The target is the divalent-cation tolerance protein CutA.

Target sequence: MEYIQVLTTTGSKKEAERIAEKLLENKLAACIQVFPISSIYRWKGKTEKEKEYLCIIKSQKKLYKKIETTIKAIHPYEVPEIISVAVSCGSKRYLAWIEEETT

Starting nanobody binder, numbered sequentially along the chain: QVQLVESGGGLVQAGGSLRLSCAASGRDLDDYIIGWFRQAPGKEREFVAAIIWLAGVTYYADSVKGRFTISRDNAKNTVYLQMNSLKPEDTAVYYCAAARLEYGGGYLTLNVDYWGQGTQVTVSS

The predicted pose of the binder on its target:
């Protein structure tokens, strides 16, 4: 069983909550952690600084494509940040809970 | 290329039910969101419901939530719209629509890539 964390960012807390609701109600994630961030990046030759919200989505690797398409359907950005990070290890009970909530 | 063919429209009394079908022909639908728009006489086309083919995730316009259910049959490449508790206000031509999810921006704000020909739904008092 392979577990992942999917990362995506939104411009508002409401957008993050919309993503979280759709993923949870469709059993595509066990948990979405949302917290405010400051983003600093290069865009069209300029350095931008924005307040955003980072979503950390706990799920299984086999669900990644379904999570991606669900986010894209909701996400207001034309090119949203959506990447996954593999979970190399975790506590047994916590990983079992992720599986239980995404099955 | 995706071709969309609607069926199942007709005349029904208020409070009744109809089930619309949209058969999609073409290649793999995994990258598509497919759904329904409707257009009443003298009004603009409006979003009704959609389903993400791969994920099975659904979206509904507020005016139809709780009354309409969208679903899909993977084996038949078909999307269904089960319409319950129909009202005269639901009278419209219903169009099946498909959009490829290459980019984000939400289904309601995306340009639809493929439209069906439409099927008439008439709800009488």
């Amino acid at each position: 069983m392979e577990y992942i964390q999917v990362l995506t960012t939104t411009g508002s807390k409401k957008e993050a909550e919309r993503i979280a609701e759709k993923l949870l109600e469709n059993k595509l994630a066990a948990c979405i952690q949302v917290f405010p961030i400051s983003s600093i990046y290069r865009w069209k030759g300029k350095t931008e600084k924005e307040k955003e919200y980072l979503c950390i989505i706990k799920s299984q690797k086999k669900l990644y494509k379904k999570i991606e398409t669900t986010i894209k359907a909701i996400h207001p950005y034309e090119v949203p940040e959506i990447i996954s990070v593999a979970v190399s290890c975790g506590s047994k009970r916590y990983l079992a809970w992720i599986e239980e909530e995404t099955t | 290329q995706v071709q969309l063919v609607e069926s199942g429209g007709g005349l029904v009394q208020a409070g009744g039910s109809l089930r619309l079908s949209c058969a999609a022909s073409g290649r793999d639908l995994d990258d598509y969101i497919i759904g329904w728009f409707r257009q009443a006489p003298g009004k603009e086309r409006e979003f009704v419901a959609a389903i993400i083919w791969l994920a099975g995730v659904t979206y509904y316009a507020d005016s139809v939530k709780g009354r309409f259910t969208i679903s899909r049959d993977n084996a038949k490449n078909t999307v269904y719209l089960q319409m319950n508790s129909l009202k005269p206000e639901d009278t419209a031509v219903y169009y099946c629509a498909a959009a490829r999810l290459e980019y984000g921006g939400g289904y309601l704000t995306l340009n639809v890539d493929y439209w069906g020909q439409g099927t008439q739904v008439t709800v009488s008092s």

All structures and changes in binding described here are computed predictions, not measurements.

## Round 1: L54->F

With L54->F in the binder's CDR2, predicted affinity falls. Leucine packs against target K65, whereas the phenylalanine variant has no reliable pose. A rigid ring may fit less well beside the lysine. The starting sequence remains the working design.

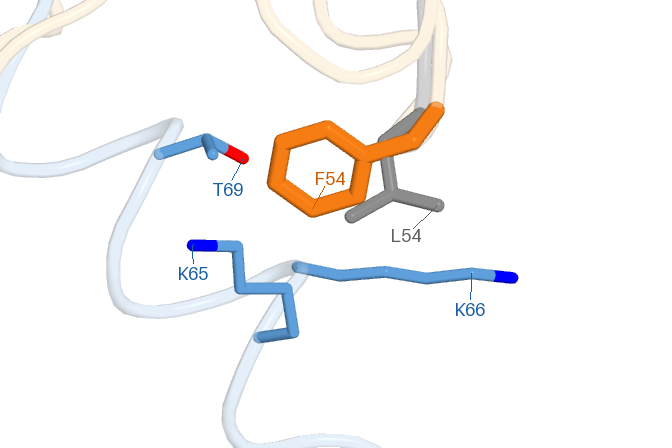
L54->F overlaid on the earlier pose near target K65, K66 and T69, with the old side chain gray, the new one orange and the target blue. Throughout, dashed lines are the polar contacts of just the one model drawn; some don't hold up in repeat predictions, and the text doesn't count them.

## Round 2: Y59->R/G104->M

The pair Y59->R/G104->M ranks lower and is dropped. Binder Y59 in CDR2 rests on target K22, A73 and I74, while G104 in CDR3 hydrogen-bonds to target E78, backbone to backbone. The variant's placement is uncertain. Either a positive charge near K22 or a less flexible CDR3 could be responsible.

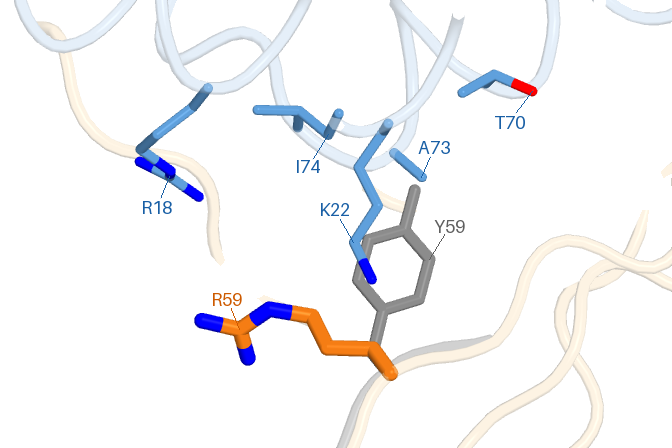
Y59->R overlaid on the earlier pose near target K22, A73 and I74.

## Round 3: I52->V

I52->V in CDR2 is superior by the score and becomes the working design. Isoleucine contacts T69, T70 and A73 on a target helix. Valine keeps only T69, but binder L101 now reaches that threonine too. The smaller side chain may let CDR3 settle closer to the helix.

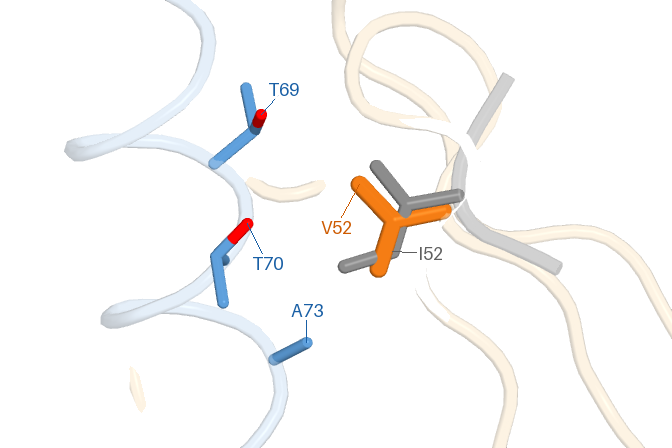
I52->V beside target T69, T70 and A73.

## Round 4: N111->R

Predicted affinity falls sharply with N111->R in CDR3, and the mutation is discarded. The asparagine has no persistent target contact, yet the arginine variant cannot be placed reliably. The contacts do not explain this loss.

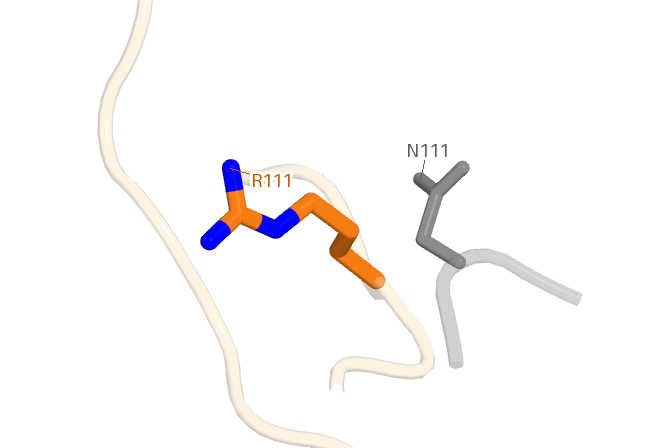
N111->R overlaid on the earlier pose, with no target residue close enough to draw.

## Round 5: A55->G

A55->G in CDR2 ranks far lower and is not kept. The alanine methyl group packs against target K66, and without it no dependable pose emerges. Glycine may both remove a useful contact and loosen the loop.

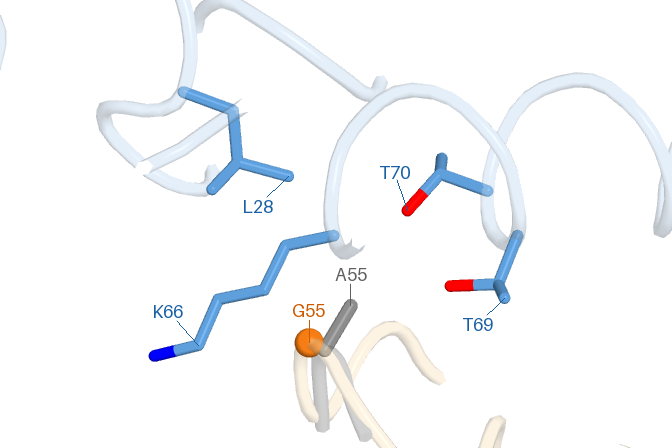
A55->G overlaid on the earlier pose near target K66, T69 and T70.

## Round 6: G105->L

The CDR3 mutation G105->L is inferior by the score, so glycine stays. Its backbone hydrogen-bonds to the backbone of H75 and Y77 in a target loop. Leucine loses these bonds and only grazes target K72, A73 and H75, suggesting that a side chain obstructs the close approach of the two backbones.

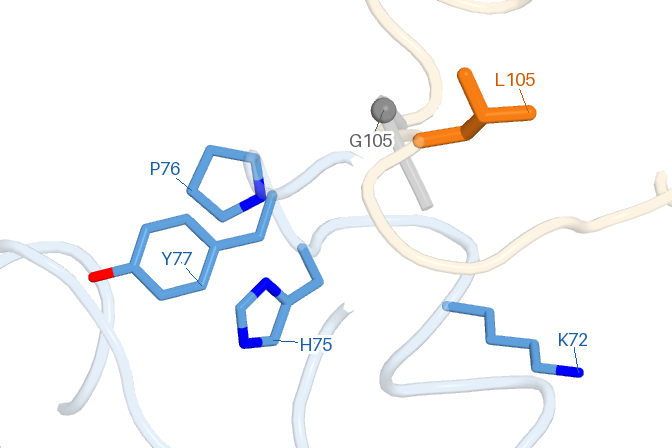
G105->L beside target K72, H75, P76 and Y77.

## Round 7: L101->D

L101->D in CDR3 causes a large fall in predicted affinity and is set aside. Leucine lies across target T69, K72 and A73, and also hydrogen-bonds to K72 through a backbone group. The aspartate variant has no trustworthy pose. Despite the nearby lysine, this site appears to need nonpolar packing more than a complementary charge.

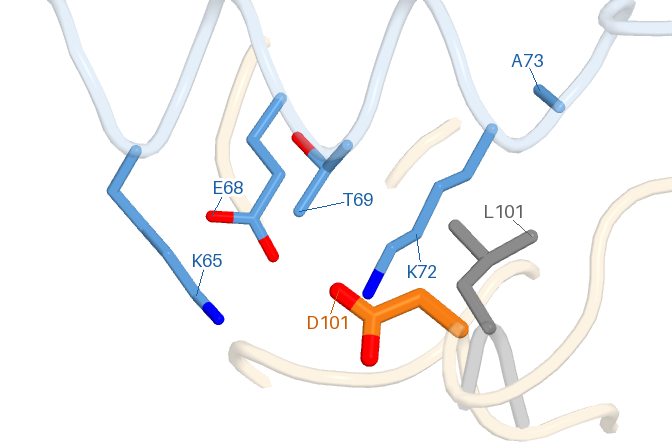
L101->D among target E68, T69, K72 and A73.

## Round 8: V52->M

V52->M ranks far below the working design, which keeps valine. The packing of valine on target T69 gives way to an uncertain complex. Together with round 3, this suggests that the space suits a short, branched side chain.

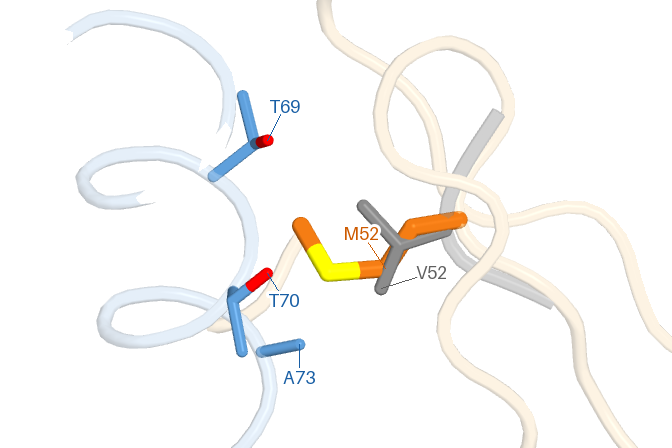
V52->M overlaid on the earlier pose near target T69, T70 and A73.

## Round 9: Y59->W

Predicted affinity rises with Y59->W, and the mutation is carried forward. Tryptophan covers the same target residues as tyrosine, K22, A73 and I74, and binder V57 gains contact with K22. In CDR3, L101 and G106 lose their hydrogen bonds to target K72 and H75, and Y103 leaves target E78. A more hydrophobic ring may outweigh these losses.

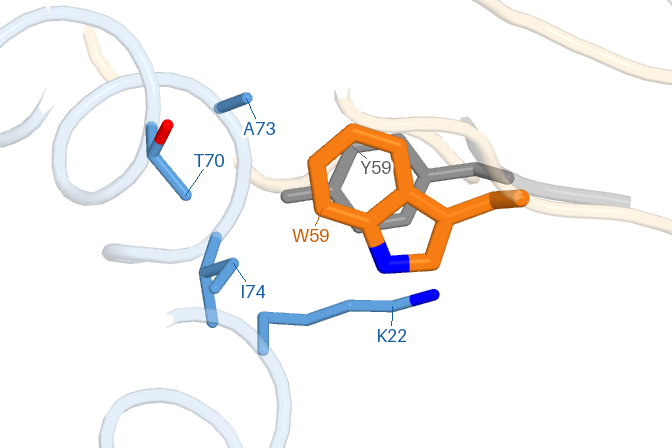
Y59->W beside target K22, A73 and I74.

## Round 10: L101->G/G104->S

The combination L101->G/G104->S is far inferior by the score and is rejected. G101 trades packing on target T69, K72 and A73 for a backbone hydrogen bond to A73. S104 loses the glycine's faint contacts with target K72, H75, Y77 and E78.

The binder also shifts. Its D31 gains a salt bridge to target K72 and its I33 meets A73, but V52, L54 and W59 lose packing on target T69, K66 and A73, respectively. The new contacts apparently do not compensate, and neither mutation can be singled out here.

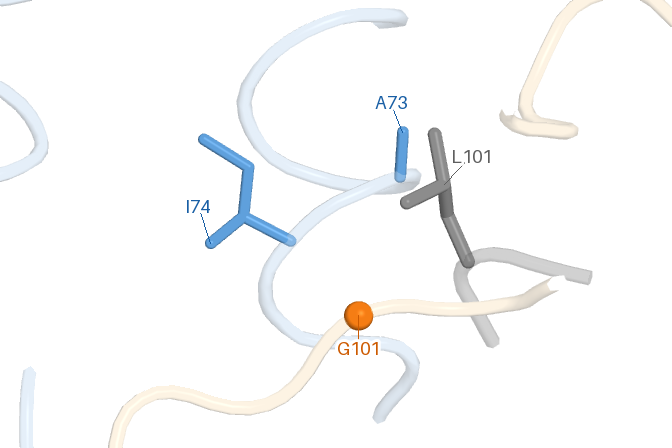
L101->G near target A73 and I74, with the old binder overlaid on the new pose.

## Round 11: N111->R

Applied to the W59 working design, N111->R ranks far lower and is dropped. As in round 4, a residue without lasting target contact is replaced and the pose becomes unreliable. An effect on the shape of CDR3 is possible, but the contacts offer no explanation.

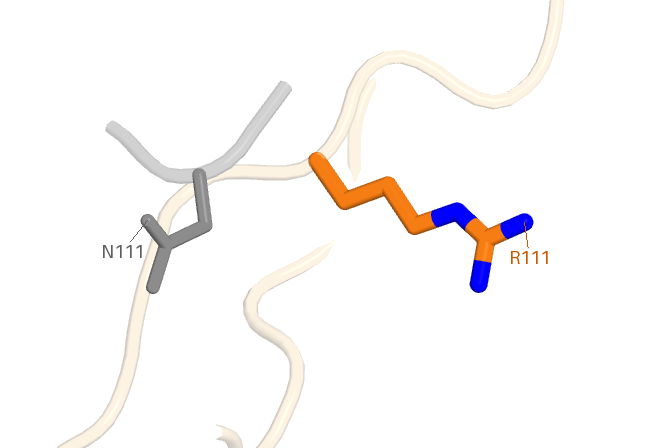
N111->R, with no target residue close enough to draw.

## Round 12: G104->S

G104->S alone makes predicted affinity fall steeply, so glycine is retained. It only brushes target K72, H75, Y77 and E78, yet the serine variant has no well-defined pose. The loop may need a conformation that glycine adopts most easily, which could also contribute to the losses in rounds 2 and 10.

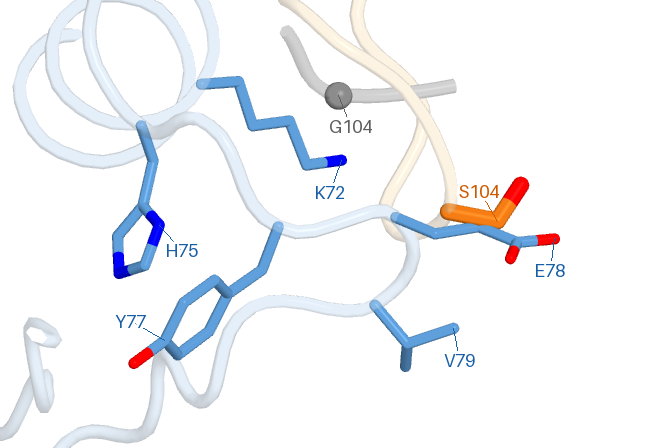
G104->S overlaid on the earlier pose near target H75, Y77 and E78.

## Round 13: W59->Y/G106->E

W59->Y/G106->E ranks far lower and is not adopted. In the working design, W59 packs on target K22, A73 and I74, and G106 in CDR3 skims target A73, I74 and H75. The variant cannot be positioned with confidence. Tyrosine supported a pose earlier, which casts suspicion on the glutamate, but its effect is not isolated.

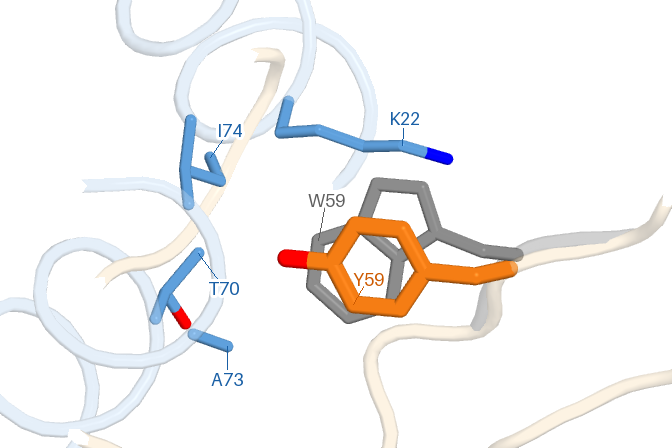
W59->Y overlaid on the earlier pose near target K22, A73 and I74.

## Round 14: A55->D

By the score, A55->D is far inferior, and alanine stays. Aspartate could in principle pair with target K66, against which alanine packs, but no credible pose results. Since glycine also loses here, the site seems to favor a small nonpolar side chain.

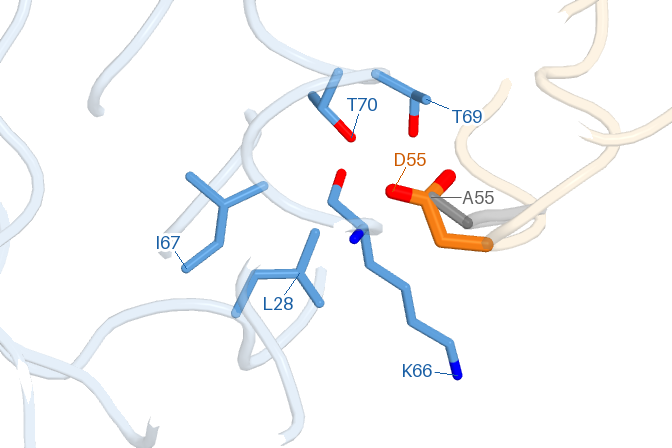
A55->D overlaid on the earlier pose near target L28, K66 and T70.

## Round 15: R100->N/L110->R

With R100->N/L110->R in CDR3, predicted affinity rises, giving a new working design. Neither position contacts the target consistently, before or after. Elsewhere, binder E102 gains a backbone hydrogen bond to target K72 and Y103 packs on target E78 and V79, while V57 loses target K22. The pair may act by reshaping CDR3, though their separate contributions are unknown.

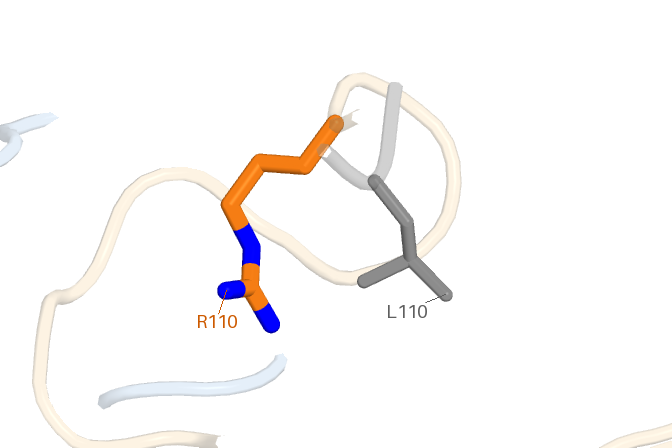
L110->R, with no target residue close enough to draw.

## Round 16: L101->F

L101->F ranks far lower, and leucine is kept. Phenylalanine contacts the same target residues, T69, K72 and A73, but binder Y103 loses target V79. The ring may displace the adjoining loop, although this small contact change hardly accounts for so large a drop.

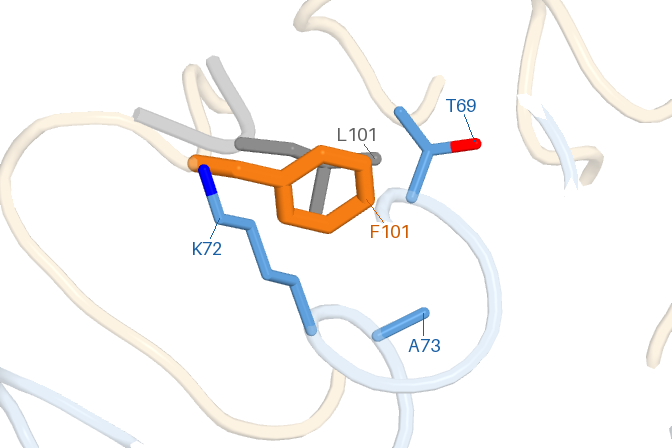
L101->F against target T69, K72 and A73.

## Round 17: D31->E/W59->F

D31->E/W59->F is superior by the score and is adopted. In CDR1, D31 makes only marginal contact with target K65 and T69. The longer glutamate forms a salt bridge with K65, although it also lies near the like-charged target E68. F59 preserves the packing on target K22, A73 and I74. The salt bridge, the smaller ring or both could explain the gain.

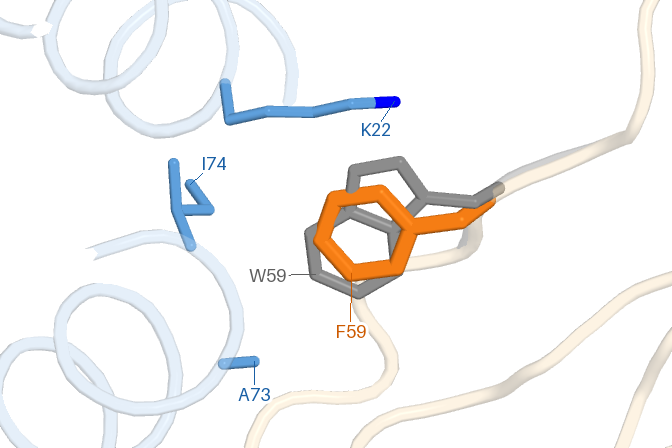
W59->F beside target K22, A73 and I74.

## The final design

The round 17 design is the best overall. It carries D31->E/I52->V/Y59->F/R100->N/L110->R, ranks far higher than the start and has a confidently predicted interface.

Final sequence: QVQLVESGGGLVQAGGSLRLSCAASGRDLDEYIIGWFRQAPGKEREFVAAIVWLAGVTFYADSVKGRFTISRDNAKNTVYLQMNSLKPEDTAVYYCAAANLEYGGGYLTRNVDYWGQGTQVTVSS

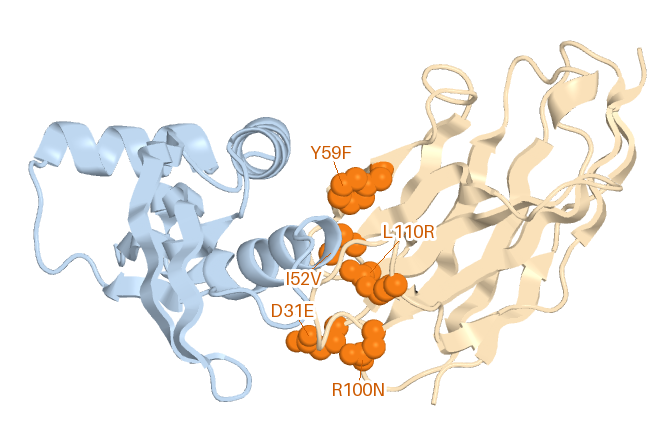
The final complex, with the target pale blue, the binder pale orange and side chains that differ from the start as orange spheres.

## What the predictions favor

Against the target helix spanning K65 to I74, the predictions favor closely sized nonpolar side chains. Binder V52 sits on T69, L54 on K65 and K66, A55 on K66, and L101 across T69, K72 and A73. Binder position 59 suits an aromatic ring over target K22, A73 and I74, with V57 and T58 also engaging K22. An acidic residue at binder position 31 can pair with target K65.

The end of that helix and the following loop are held largely through backbone hydrogen bonds. Binder G104, G105, G106 and Y107 bond to the target backbone at A73, H75, Y77 and E78, while Y103 packs on target E78 and V79. In the final model, binder L101, E102 and R110 all hydrogen-bond to target K72, with R110 reaching its backbone.

The predictions disfavor extra bulk at binder positions 52, 54 and 101, glycine at 55, and aspartate at 55 or 101, even with target lysines nearby. They also favor keeping the glycines at 104 and 105, and probably 106, and avoiding arginine at 111.